# Tuning a minibinder against a thiamine-binding domain protein

The target is a thiamine-binding protein domain-containing protein from the TACK group, or possibly one domain of it: MGIIIEIAVDPIGTGSTSVGDLIKQAVSVIAKRGYKYQVCAMGTVVELPSLRDIGPLLEDIHEELVKRGVKRIVSVVRIDDRRDKNESIEYKVSRVTQ

The starting design is a 70-residue minibinder: SLDRLRAKVAQAGVDTLLRLYREGVTTVTLELDTDVTRETVRTQIYAPDAQGRIVQVHDLFRTLAEDLRN

Folding the sequences together gives this model.
């Protein structure tokens, strides 16, 4: 059910004062949605209830940056959560060993 | 609007992720590219093929002008 993703937000061709300020705004969007998250060197790790939540989150992040004058944003989401695999394995084993 | 276009393109990408998940593909990358100047939105998805090579399995590109005329 729940998933863990890593989001890398890349404002393109901004000429903005600081990309770091824009990344802080992207993180604030994640925080305002109430998700558990951890900012990392390569991006931000976020705990989402489902894959269906990825789209709305990305929309909000991109909208926030556009409001701040960013003309192009590329976001990359990696879905490779070994915790989800471990939980899935445990679930399957429990069903067959009842 | 560009917001509506972005929502449509992003949702199509999520539908592809859900399909890949049901097929057991667990190493997936999704890219969302919003370009305000060109008024375009693009979603691309990359996943391993049968040989383990990372290939593009989804690419949806839309312009706002095309969307409004449809």
């Amino acid at each position: 059910m729940g998933i863990i993703i890593e989001i890398a937000v890349d404002p393109i061709g901004t000429g903005s004062t600081s990309v770091g300020d824009l990344i802080k705004q992207a993180v604030s969007v994640i925080a305002k949605r109430g998700y558990k998250y951890q900012v990392c060197a390569m991006g931000t790790v976020v705990e989402l209830p489902s894959l269906r939540d990825i789209g709305p989150l990305l929309e909000d992040i991109h909208e926030e940056l556009v409001k701040r004058g960013v003309k192009r944003i590329v976001s990359v989401v990696r879905i490779d959560d070994r915790r989800d695999k471990n939980e899935s394995i445990e679930y399957k084993v429990s069903r067959v060993t009842q | 609007s560009l917001d509506r276009l972005r929502a449509k393109v992003a949702q199509a990408g999520v539908d592809t992720l859900l399909r890949l998940y049901r097929e057991g593909v667990t190493t997936v990358t999704l890219e969302l590219d919003t370009d305000v100047t060109r008024e375009t939105v693009r979603t691309q998805i990359y996943a391993p093929d049968a040989q383990g090579r990372i290939v593009q399995v989804h690419d949806l590109f839309r312009t706002l002008a095309e969307d409004l005329r449809n």

The site has a strand and a helical face. The binder's first strand and the adjoining loop pair with the target's backbone from K71 to I79. The binder's first helix lies against the target's helix, reaching from L51 and R52 to E59 and E63.

All structures and effects on binding here are computed, not measured. Each trial changes the binder and compares it with the best design so far.

## Trial 1: T34L and V36Q

Binder T34, in the strand, hydrogen-bonds to target H62 and pairs with the I73 backbone. Binder V36, in the next loop, rests on target V66 and K71. With T34L and V36Q on the binder, predicted binding falls far below that of the starting design.

No reliable bound arrangement emerges. Leucine lacks threonine's hydroxyl and glutamine makes a nonpolar contact polar, so either could be responsible.

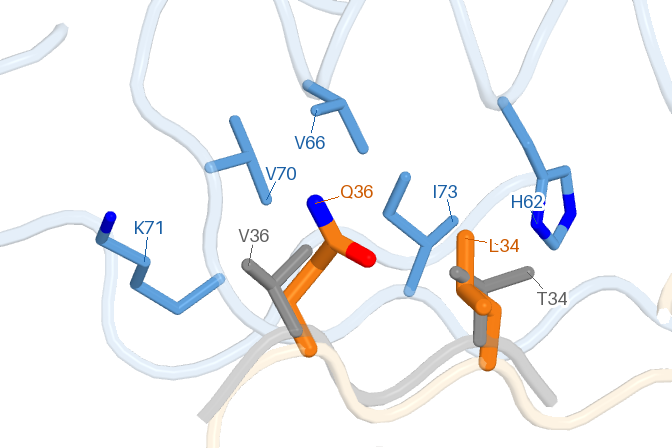
T34L and V36Q with target H62, V66, K71 and I73, showing old side chains in gray, new ones in orange and target residues in blue. Throughout, dashed lines are the polar contacts of just the one model drawn; a bond that most other predictions lack is treated as absent in the text.

## Trial 2: T26E and L32H

Binder T26, in a loop, grazes target I79 and D80, while L32 in the binder's strand sits against target L58 and H62. In terms of binding, T26E with L32H is predicted to make the binder inferior to the starting design.

E26 gains a backbone hydrogen bond to target D81. H32 keeps its contact with target H62 and its backbone bond to S75, but loses L58. Polar histidine may suit that nonpolar spot poorly, though neither change is tested alone.

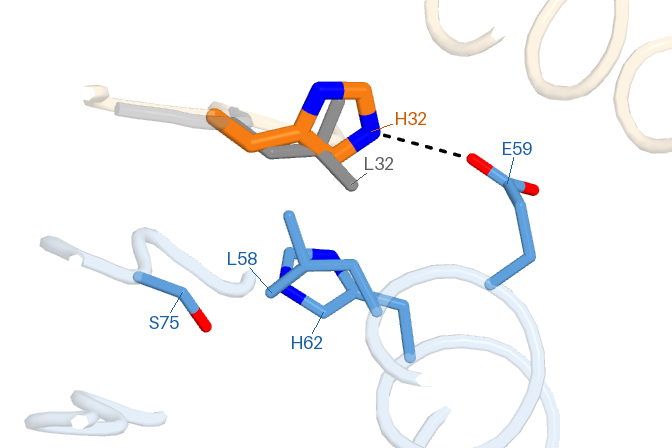
L32H with target L58, E59, H62 and S75.

## Trial 3: L32W and D35E

Binder L32 touches target L58 and H62, and D35, farther along the binder's strand, leans on target R72. Given L32W and D35E, the binder is expected to bind far worse.

The complex can no longer be modelled with confidence. Tryptophan may be too bulky for the space beside the target's helix, although the longer glutamate could also contribute.

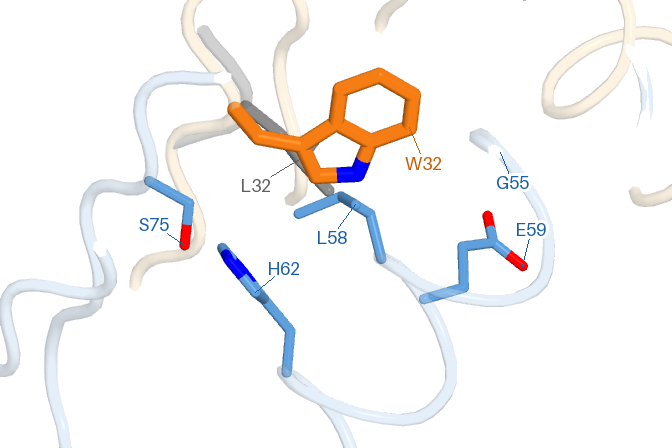
L32W with target G55, L58, E59, H62 and S75.

## Trial 4: R22P

R22, late in the binder's first helix, has no consistent contact with the target. For binding, R22P is predicted to be beneficial, and it is carried forward.

The P22 backbone hydrogen-bonds to target R83, while binder T34 loses its packing against target H62 but keeps the hydrogen bond. Proline may reshape the end of the helix and turn its backbone toward the target.

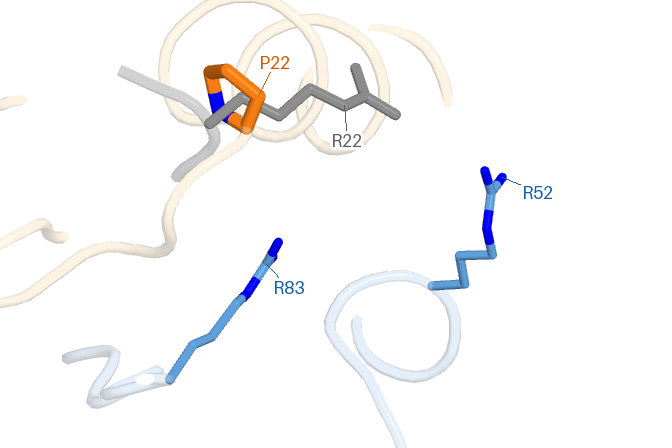
R22P with target R52 and R83.

## Trial 5: A7G and T34N

A7, in the binder's helix, only brushes target E59, while binder T34 bonds to target H62 and I73. A7G and T34N send computed binding far below the best design so far.

The binder's placement becomes uncertain. Glycine may loosen the helix, and asparagine, though polar, favors strands less than threonine does. Their effects cannot be separated here.

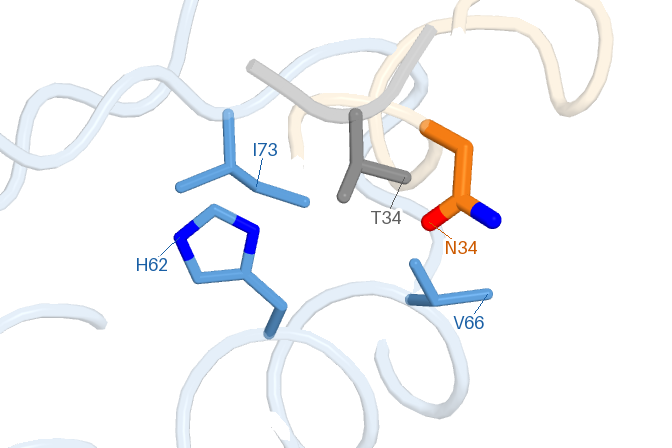
T34N overlaid on the earlier design's pose, with target H62, V66 and I73.

## Trial 6: D33P

D33, in the binder's strand, forms a salt bridge with target R72 and touches V74. In predicted binding, D33P makes the binder far inferior to the best design so far.

There is no dependable pose to inspect. Proline removes the charge and restricts the backbone, so it probably both breaks the salt bridge and distorts the paired strand.

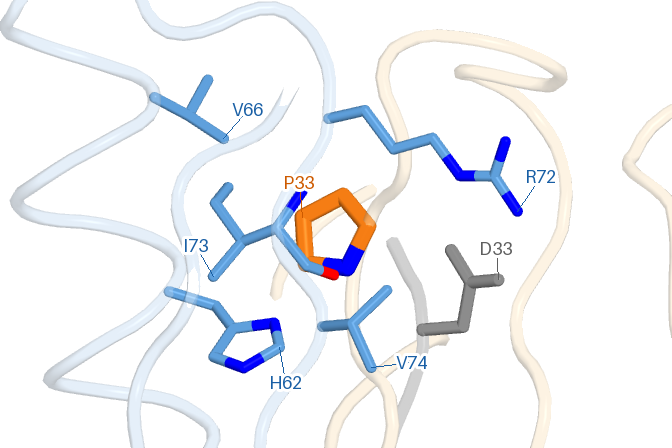
D33P overlaid on the earlier design's pose, with target R72, I73 and V74.

## Trial 7: L30A and D33E

Binder L30 pairs with the backbone of target V77, and binder D33 bridges to target R72. If the binder is given L30A and D33E, it is predicted to bind much worse.

No trustworthy complex results. Alanine removes nonpolar bulk from the strand, while glutamate keeps the charge but holds it farther out. Either might upset the fit.

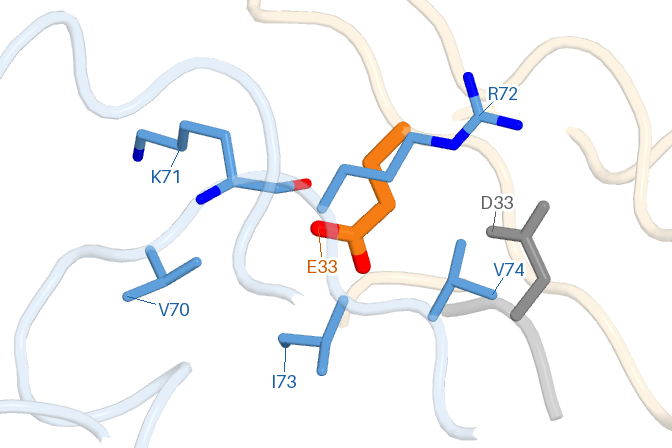
D33E overlaid on the earlier design's pose, with target K71, R72 and V74.

## Trial 8: L30K and L32P

Binder L30 and L32 make backbone hydrogen bonds to target V77 and S75, respectively. For modelled binding, L30K with L32P is severely detrimental.

The binder finds no convincing position. Proline has no amide hydrogen to offer for strand pairing, and lysine brings charge into nonpolar surroundings, so both are plausible causes.

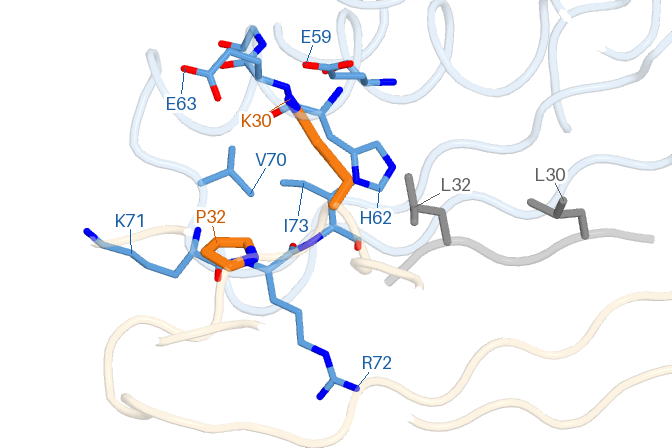
L30K and L32P overlaid on the earlier design's pose, with target E59, H62, E63, R72 and I73.

## Trial 9: V28A

V28, early in the binder's strand, pairs with the backbone of target I79. With V28A, predicted binding rises above the best design so far, and the change is kept alongside P22.

A28 retains the backbone bond and now also packs against target I79. Its small methyl group may let the strands settle closer together.

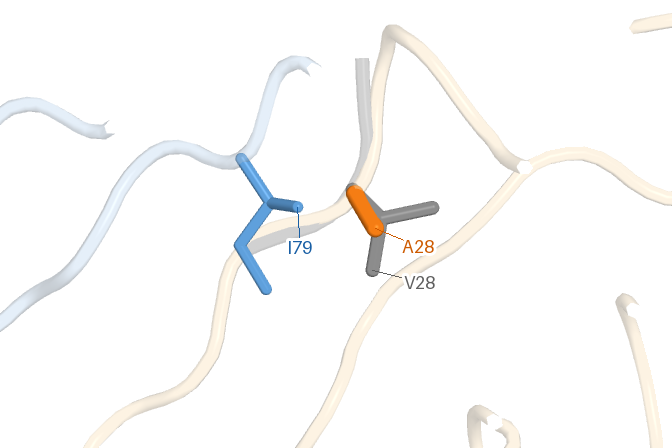
V28A with target I79.

## Trial 10: T26N

In the current design, the binder's loop residue T26 rests against target R82. T26N is predicted to make an inferior binder.

N26 only skims target I79, D80 and D81, and binder R6 loses its packing on target E59. Threonine's branched side chain may seat this loop better.

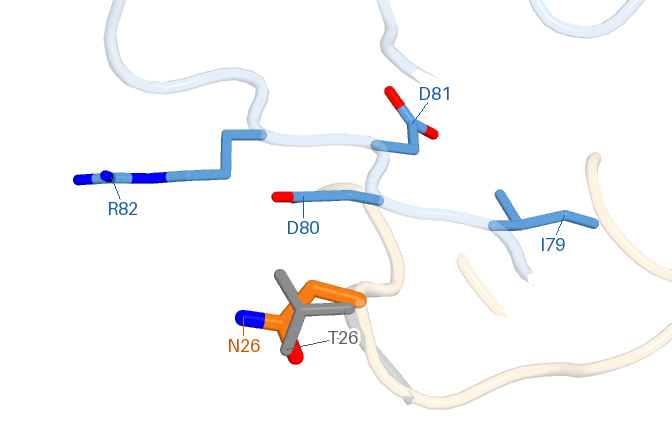
T26N with target I79, D80, D81 and R82.

## Trial 11: L30T and T34L

Binder L30 pairs with target V77, and binder T34 bonds to target H62 and I73. Given L30T and T34L, the binder is expected to bind far worse.

Its bound position is unresolved. Every replacement of T34 so far accompanies a large drop, suggesting that its bond to target H62 matters, but each comes with a second change.

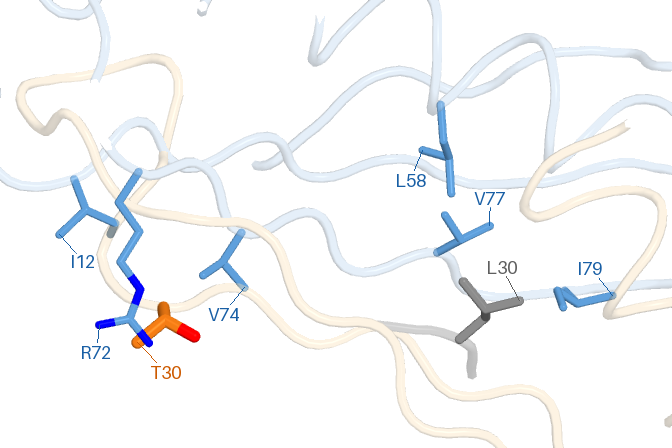
L30T overlaid on the earlier design's pose, with target L58, V77 and I79.

## Trial 12: A28S

Binder A28 both pairs with and packs against target I79. For binding, A28S is computed to be strongly detrimental.

No reliable contacts are available to explain so large an effect. Since valine and alanine both support a complex, the position may be too nonpolar to accept a hydroxyl.

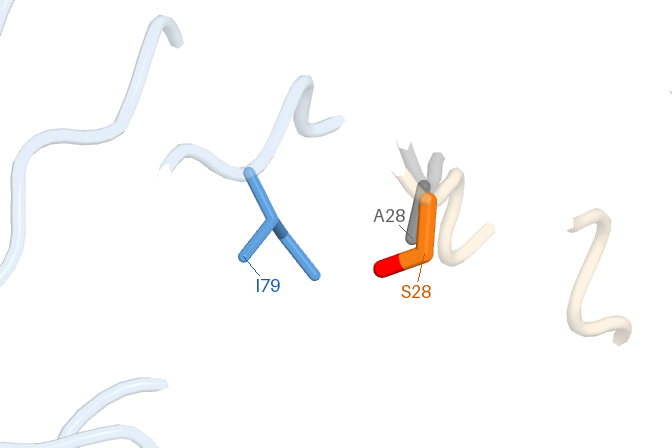
A28S overlaid on the earlier design's pose, with target I79.

## Trial 13: Y21Q and P22R

Near the end of the binder's helix, Y21 now only grazes target R83, to which the P22 backbone bonds. With Y21Q and P22R, predicted binding goes up. Both are carried forward with A28, returning position 22 to its starting arginine.

Q21 touches target L51 and hydrogen-bonds to D81, while R22 has no lasting contact. Binder A10 and L17 gain packing on target E59 and I79, respectively, and binder A28 loses its packing on I79. The backbone bond to target D81 passes from binder V25 to T26. Slim, polar glutamine plausibly suits this boundary between nonpolar and charged surface, though removing proline may also help the helix resettle.

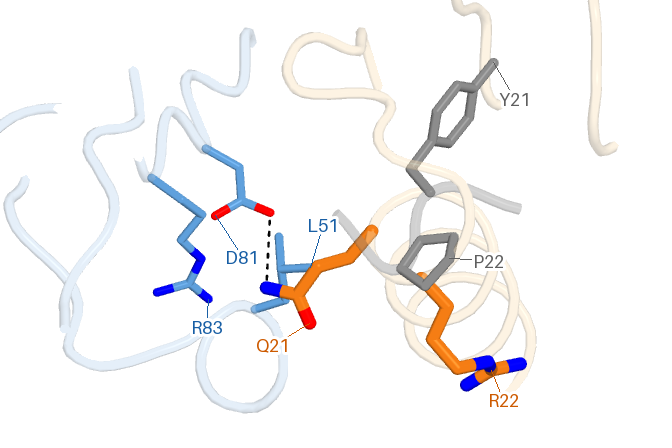
Y21Q and P22R with target L51, D81 and R83.

## Trial 14: D3R and L17K

In the binder's helix, D3 lies near the similarly charged target E63, and L17 nestles against target L51 and I79. In modelled binding, D3R with L17K makes the binder far inferior to the best design so far.

R3 escapes the repulsion but finds no stable partner. K17 keeps target L51, loses I79 and approaches the positive R52, while binder L18 loses its packing on L51 and R52. Charge in this nonpolar patch is a likely cause, but the trial does not isolate it.

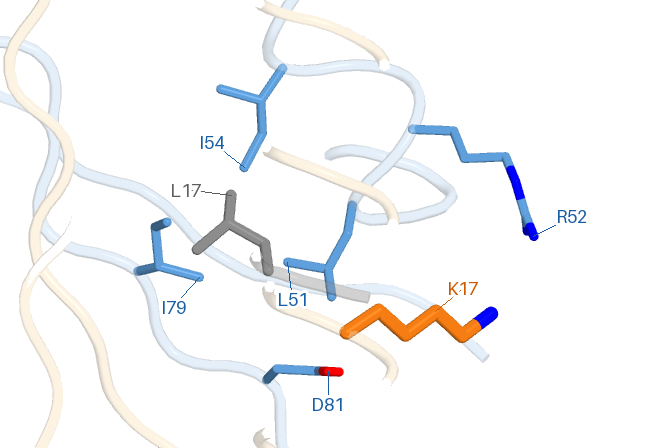
L17K with target L51, R52, I54 and I79.

## Trial 15: L17W

Binder L17 contacts target L51 and I79, where helix meets strand. Given L17W, the binder is predicted to bind much worse.

W17 keeps both contacts and adds target I54, while target H62 gains packing from binder T34 and loses it from binder R6. These contacts do not explain the drop, though the large ring may strain the fit.

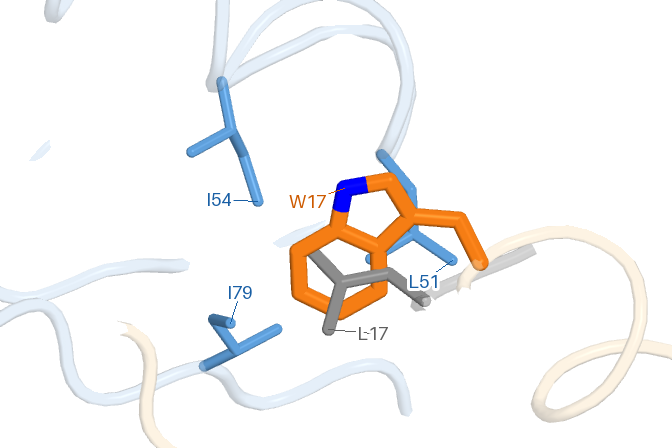
L17W with target L51, I54 and I79.

## Trial 16: L18E

L18, in the binder's helix, lies against target L51 and R52. For predicted binding, L18E is about neutral, so leucine stays.

E18 touches the same residues. Its methylene groups probably stand in for leucine while its charge remains exposed to water.

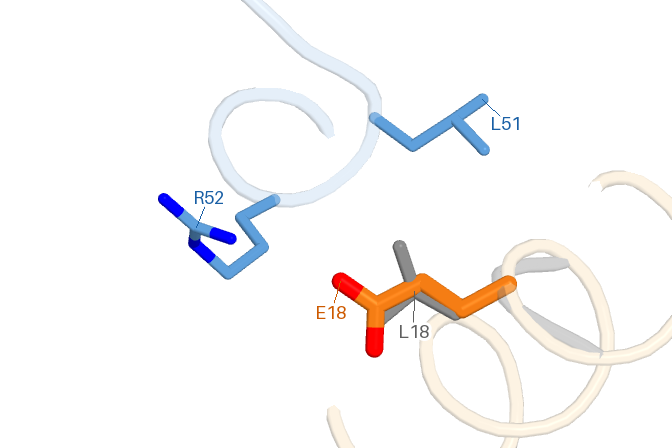
L18E with target L51 and R52.

## Trial 17: L30M

Binder L30 now packs against target V77 as well as pairing with its backbone. With L30M, computed binding is essentially flat, and leucine is retained.

M30 keeps the backbone bond but loses the packing, suggesting that this side-chain contact is dispensable when the residue stays large and nonpolar.

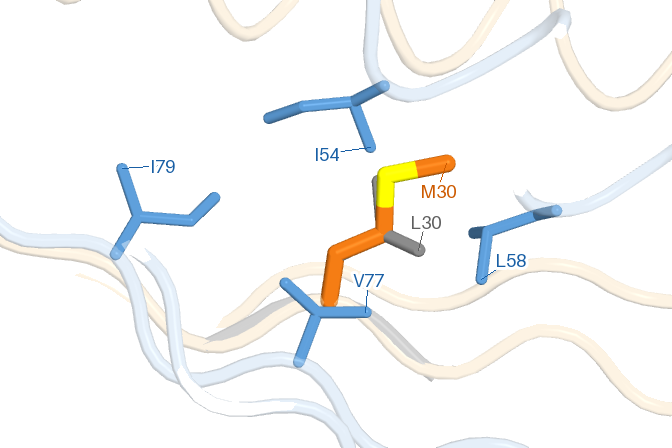
L30M with target I54, L58, V77 and I79.

## The resulting design

The best design overall comes from trial 13: SLDRLRAKVAQAGVDTLLRLQREGVTTATLELDTDVTRETVRTQIYAPDAQGRIVQVHDLFRTLAEDLRN

It differs from the start by Y21Q and V28A. Its interface is confidently modelled, and it is predicted to bind far better than the starting design.

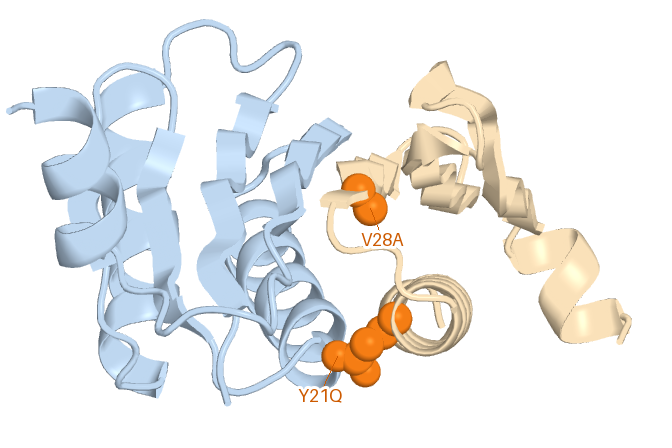
The final complex, with the target in pale blue, the binder in pale orange and side chains that differ from the start as orange spheres.

## What this target wants from a binder

The predictions favor an unbroken strand, with binder positions 28, 30, 32 and 34 pairing with target I79, V77, S75 and I73. Position 28 does best with alanine, and 30 accepts leucine or methionine. The best designs also keep binder L32 against target L58 and H62, acidic D33 beside target R72, T34 bonded to target H62, and nonpolar V36 on target V66, although that evidence comes mostly from paired changes.

Along the binder's helix and the following loop, the predictions favor a medium-sized nonpolar residue at 17, glutamine at 21 (tested with arginine at 22) reaching target D81, and threonine at 26. Binder R6 supplies a salt bridge to target E63 but is never varied, and position 18 takes leucine or glutamate.

They disfavor proline in the paired strand, serine at 28, asparagine at 26 and tryptophan at 17. Less directly, they warn against lysine at 17, aromatic rings at 32 and replacing T34.